# Design review of a minibinder against RimI

The target is ribosomal protein S18 acetylase RimI from Propionibacteriales: MNDPHQLVPAAARDDVHLSQIGHSEVPRFAALYRTIWAPLGGGGREAWTVADWRSELAQPGTEAWIATLGGHNVGMAQIGWTGQGDAGFTVIGVIPSRQGEGIGGDLLTRLTRHLWEHPAPNGRATHRVWLWTLPDEHPHTIPNYLARGFQRGPDLVG

The starting design is an 83-residue minibinder: SRPRPIILYMGDDEPELTKEELRREAEEVVRLAEEVIRRHPEVSRYVRELLEELREHLREGVFDGWAVYNVEELRQKISFYLQ

Modelled complex:
Amino acid sequence: MNDPHQLVPAAARDDVHLSQIGHSEVPRFAALYRTIWAPLGGGGREAWTVADWRSELAQPGTEAWIATLGGHNVGMAQIGWTGQGDAGFTVIGVIPSRQGEGIGGDLLTRLTRHLWEHPAPNGRATHRVWLWTLPDEHPHTIPNYLARGFQRGPDLVG
Amino acid sequence: SRPRPIILYMGDDEPELTKEELRREAEEVVRLAEEVIRRHPEVSRYVRELLEELREHLREGVFDGWAVYNVEELRQKISFYLQ
Repeated sequence: MNDPHQLVPAAARDDVHLSQIGHSEVPRFAALYRTIWAPLGGGGREAWTVADWRSELAQPGTEAWIATLGGHNVGMAQIGWTGQGDAGFTVIGVIPSRQGEGIGGDLLTRLTRHLWEHPAPNGRATHRVWLWTLPDEHPHTIPNYLARGFQRGPDLVG
Repeated sequence: SRPRPIILYMGDDEPELTKEELRREAEEVVRLAEEVIRRHPEVSRYVRELLEELREHLREGVFDGWAVYNVEELRQKISFYLQ
């Protein structure tokens, strides 16, 4: 339904491979999460076991993705569909040593395109993509999202 | 007082969301989550914290960016268990 023309692609990083992971690679995903969010004081999943991660990623409409560069893990995302036309990013990040190199923007571009181009497991087409961030987490995060064509959601009014 | 998340969207414009509308959405998603848990008890583990936070939002009448985030996440987690 929606208009993928709103997506403004970042410069491509063709040297970055992006792969959807399966059950056997969940420990890799969990370790990468810790690498990305430990410098920020944690992302909230610090106490999660591999079993917790497996339960989270096995939920219907959920996908886990790892980005690699030269065979090294450099980024990750957890994405999903609601089945009512919303799709989005629960987790997206790049390892600290590779931030500021355009990997995050390329990862966001490719996975946003993926969410637009693939229906939810119940066949529902995507009409809206969402993501979230804490405003002080990284100074480039919000500008990067705006540059891709994301817009801040409405303020609450009462 | 933890920082409030900022939610960003691409696609259909979201109408301006009143606190009253968000209360109604939170009530609906809590009700749906409780029904899903009754039919699929294993789902409780995935959603317990989100459900408790939304119940607190409803009890206290506090609807902010965390309430929006919690509604979105809980809806995502239960959507494919609904009939």

The binder's first strand, I6 to M10, forms backbone hydrogen bonds with target V129, L131 and T133 on one side and Q151 and G153 on the other. Its second strand runs beside target L156 and V157. Its third helix stretches from target W130 and W132 to the loops around P60 and T82, while its second helix meets target S55 and Q59.

All structures and binding outcomes here are computational estimates, and none has been measured. Each candidate is compared with its parent, the best design at that point.

## The first strand and the end of the third helix

For the I7A candidate, binding to RimI probably deteriorates. In the parent, binder I7 sits in the first strand and shares a backbone hydrogen bond with target G153. Alanine could make the same bond, so the cost may lie in losing a bulky, β-branched side chain that favors a strand. The candidate cannot be placed reliably on the target, leaving that explanation uncertain.

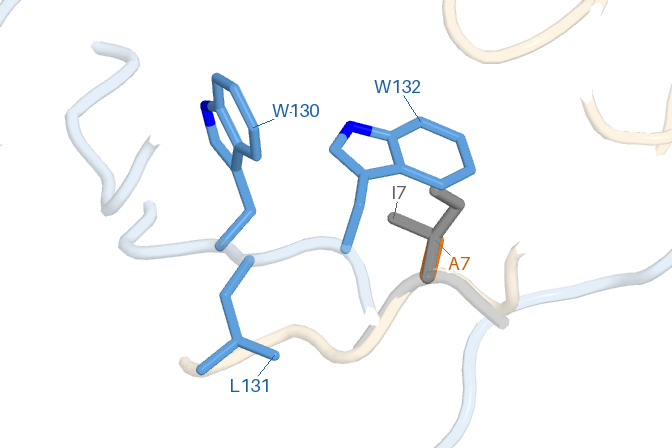
I7A beside target W130, L131 and W132, with the old side chain in gray, the new one in orange and target residues in blue. Dashes in these pictures mark polar contacts in a single prediction; some don't hold up in repeat predictions, and the text doesn't count them.

Introduced together, I7T and L17I are a predicted setback for binding. Binder L17, in the parent's second strand, rests against target L156 and pairs with the backbone of V157. No dependable model of the new complex emerges. Threonine keeps the branching at position 7 but, like alanine, offers less hydrophobic bulk than isoleucine. That may matter, although either substitution could be responsible.

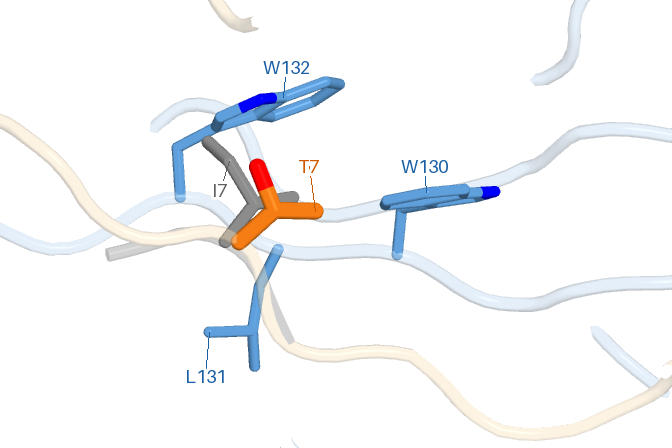
I7T with target W130, L131 and W132.

The prediction for F80E is strongly unfavorable. Near the end of the third helix, binder F80 lies among target P60, G61, W81, T82, G83, A120, P121 and N122. The candidate's binding geometry is unresolved, but a plausible cause is the cost of stripping water from a carboxylate where none of these residues offers a positive charge. The starting design remains the parent.

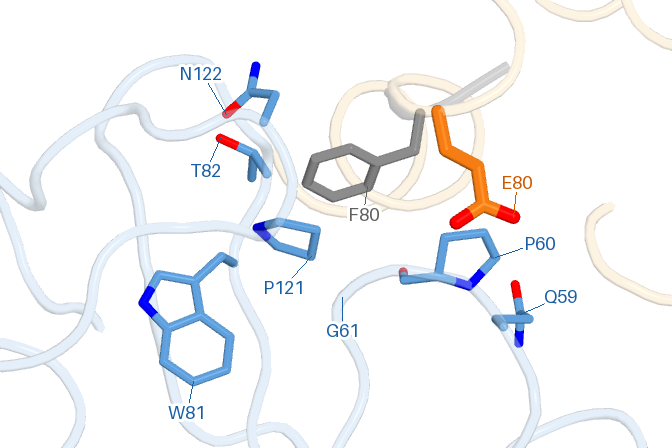
F80E laid onto the parent's pose, with target Q59, P60, G61, W81, T82, P121 and N122.

## The loops around the first strand, and the second strand

With D13F, binding probably improves by a wide margin. Binder D13, in the loop between the strands, only grazes target Q151, whereas phenylalanine lies against both Q151 and G153. Binder Y9 also reaches target P154, and binder P15 gains a backbone hydrogen bond with target D155, though binder D12 and S79 each lose an interaction. The ring seems to cover a surface that aspartate leaves exposed, settling the neighboring chain. D13F is carried forward.

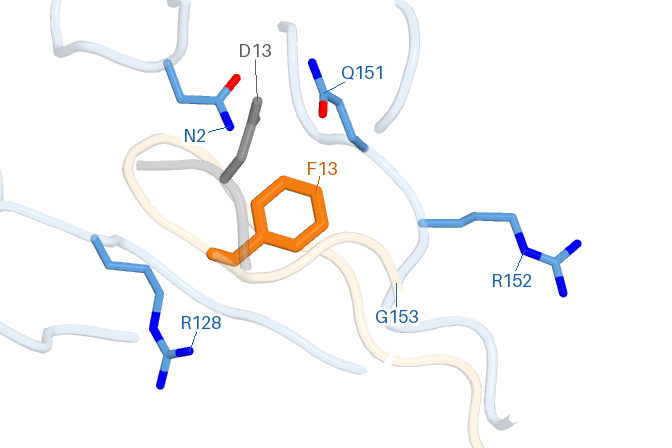
D13F with target N2, R128, Q151, R152 and G153.

The pair E16W and Y69M is expected to be a large setback. In the second strand, binder E16 contacts target V157 but sits near the like charge of D155. Tryptophan removes that repulsion, yet leaves V157 and merely brushes P154 and D155, and the backbone bond from binder P15 disappears. In the third helix, methionine keeps the tyrosine's contact with target W132 but not W130. The two effects cannot be separated here, and neither substitution is kept.

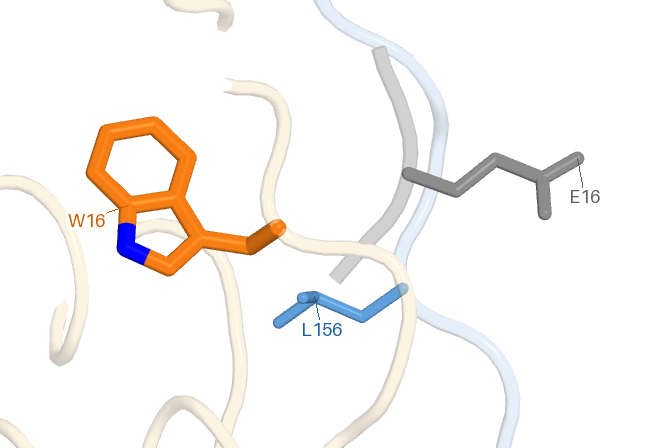
E16W near target L156, with the parent binder laid onto the new pose.

R4L is modelled as favorable for binding. Arginine and leucine alike make only glancing contact with target L134 and P135 from the binder's opening loop, so local contacts do not explain the gain. Farther away, binder E73 and K77 come against target T90 and Q59, respectively, and binder S79 recovers its hydrogen bond to the backbone of target T82. R4L joins the parent.

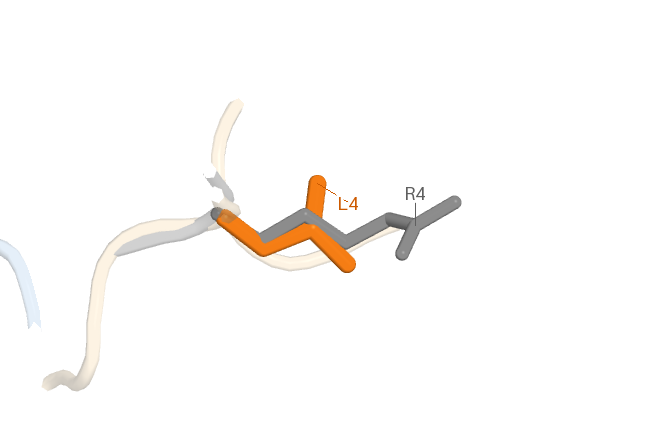
R4L, with no target residue near enough to be drawn.

For the candidate combining E16L and T18Y, binding probably deteriorates sharply. Both original second-strand residues touch target V157, and neither replacement holds a steady contact with RimI. Binder Y9 and F13 also lose target P154 and Q151, respectively. The pair appears to unsettle this edge of the interface despite its added hydrophobic surface, and the parent stands.

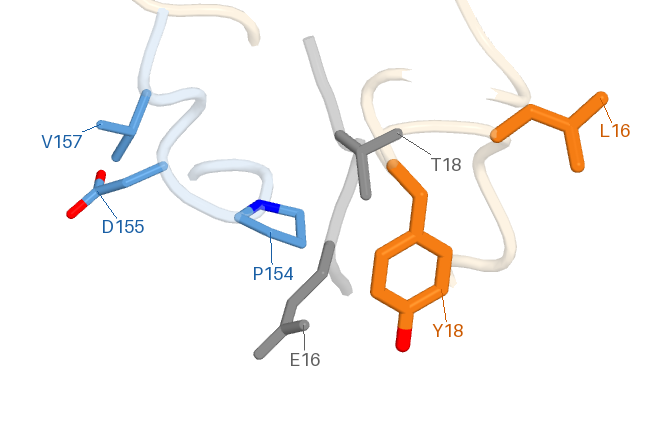
E16L and T18Y with target P154, D155 and V157.

Made together, D12S and E16R are a computed setback. Serine preserves the binder loop's backbone hydrogen bond with target H127 and adds one with M1. Arginine might seem a natural partner for target D155, but it hardly reaches that residue or P154, and the V157 contact is gone. Neither is kept. Every candidate altering binder E16 has lost this contact, which suggests that it matters, although each carries a second substitution.

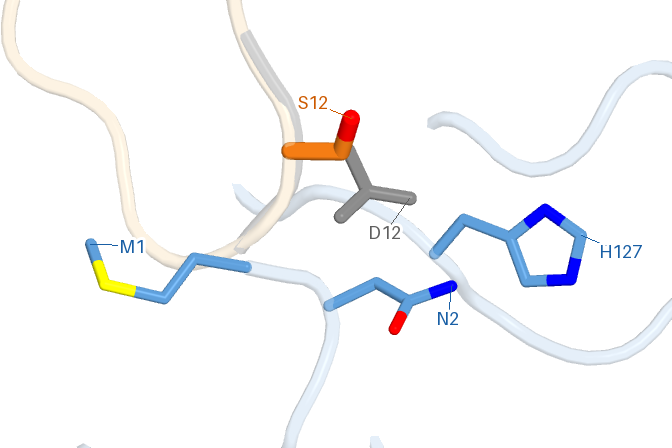
D12S with target M1, N2 and H127.

## The helical face

Y46R with Q76L is favorable in the prediction. In the binder's second helix, position 46 trades target S55 and Q59 for W48, whose indole ring is a suitable surface for arginine. Binder R45 also meets that tryptophan, and binder S44 gains a hydrogen bond to target E56. In the third helix, position 76 moves from target G80 and T82 to G80, W81 and A87, a largely nonpolar patch that plausibly suits leucine. Neither substitution can be credited alone, and both are carried forward.

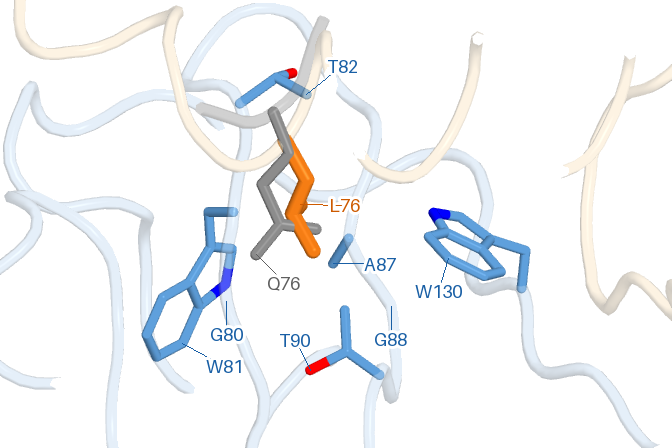
Q76L with target G80, W81, T82, A87, G88, T90 and W130.

For F80G, binding probably persists about unchanged. Glycine gives up the ring's broad contact with the target loops and only skims P60 and T82. The ring thus appears dispensable in this parent, and the F80E penalty may reflect the added charge more than the missing packing, though that candidate has a different parent. F80 stays.

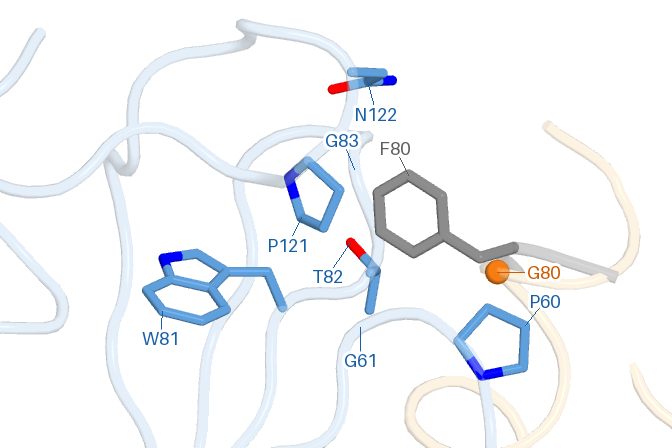
F80G with target P60, G61, W81, T82, G83, P121 and N122.

Introduced into this binder, R46T is predicted to be a neutral change. Threonine still touches target W48 and adds a hydrogen bond to E56, while binder P5 and W66 lose contact with target W132. The gains and losses may offset each other, and a positive charge seems unnecessary here. The parent keeps R46.

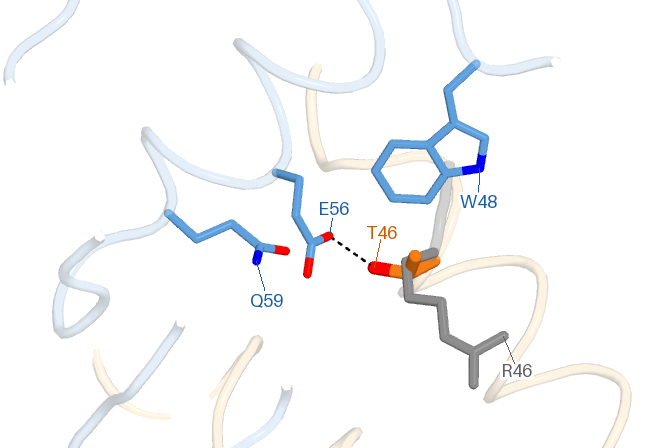
R46T with target W48, E56 and Q59.

Y69V has no appreciable computed effect. Binder Y69 spans target W130 and W132, whereas valine reaches only W132. Methionine shows the same pattern, which hints that E16W is the more damaging half of that earlier pair. Y69 is retained.

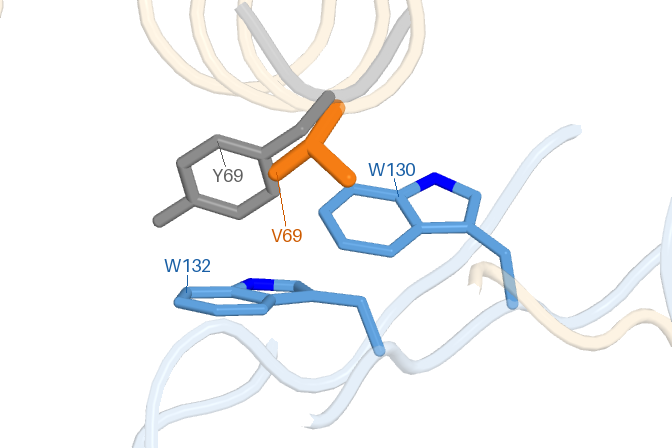
Y69V with target W130 and W132.

## The rim of the site

With F13W, binding probably stays much the same. The larger ring in the binder loop still covers target Q151 and G153, exchanging P154 for R128. Either aromatic side chain seems able to serve this surface, and F13 remains.

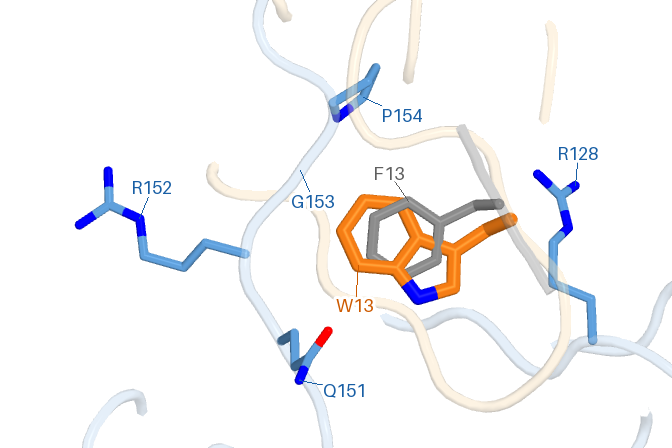
F13W with target R128, Q151, R152, G153 and P154.

In the binder's second helix, R45V is expected to be neutral for binding. Valine maintains the packing against target W48 and D52 but cannot form arginine's salt bridge with D52. That bridge apparently adds little, as is common for ion pairs that compete with water. The substitution is not adopted.

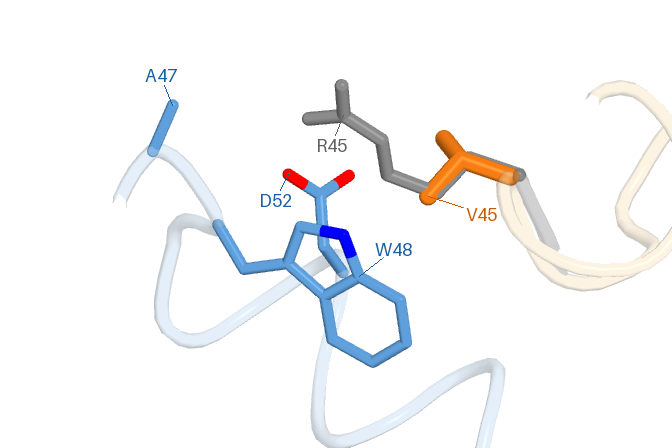
Binder R45V with target A47, W48 and D52.

E42L has essentially no predicted effect. Whether glutamate or leucine, this binder loop residue scarcely reaches target S55, so a hydrophobic side chain probably has little to bury itself against. The parent is unchanged.

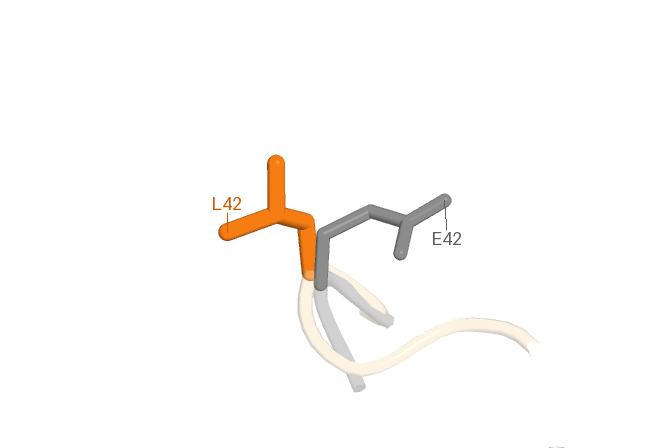
E42L, with no target residue close enough to be shown.

## What RimI wants from a binder

The best design carries R4L, D13F, Y46R and Q76L, and its predicted binding is far better than that of the start: SRPLPIILYMGDFEPELTKEELRREAEEVVRLAEEVIRRHPEVSRRVRELLEELREHLREGVFDGWAVYNVEELRLKISFYLQ

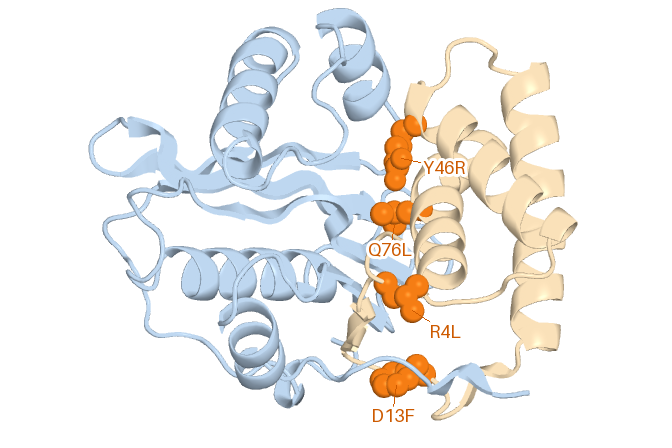
The final complex, with the target in pale blue, the binder in pale orange and side chains that differ from the start as orange spheres.

The predictions favor a binder strand paired on both sides, with hydrophobic L8 against target L131, Y145 and F150, and binder M10 against target L7 and W116. These two positions are never varied, so their importance is inferred from contacts. At binder position 7, isoleucine is preferred to alanine. The clearest gain comes from an aromatic ring at position 13, over target Q151 and G153. Leucine is favored over arginine at binder position 4, with no evident structural reason.

On the helical face, the models favor leucine at binder position 76, against target G80, W81 and A87, together with arginine or threonine at binder position 46, against target W48. Binder positions 42, 45 and 69 tolerate a nonpolar replacement without gaining from it. Position 80 can lose its ring, but glutamate there is best avoided. The predictions also favor leaving binder E16, L17 and T18 alone, since every candidate that alters this strand fares worse, though none isolates a single substitution.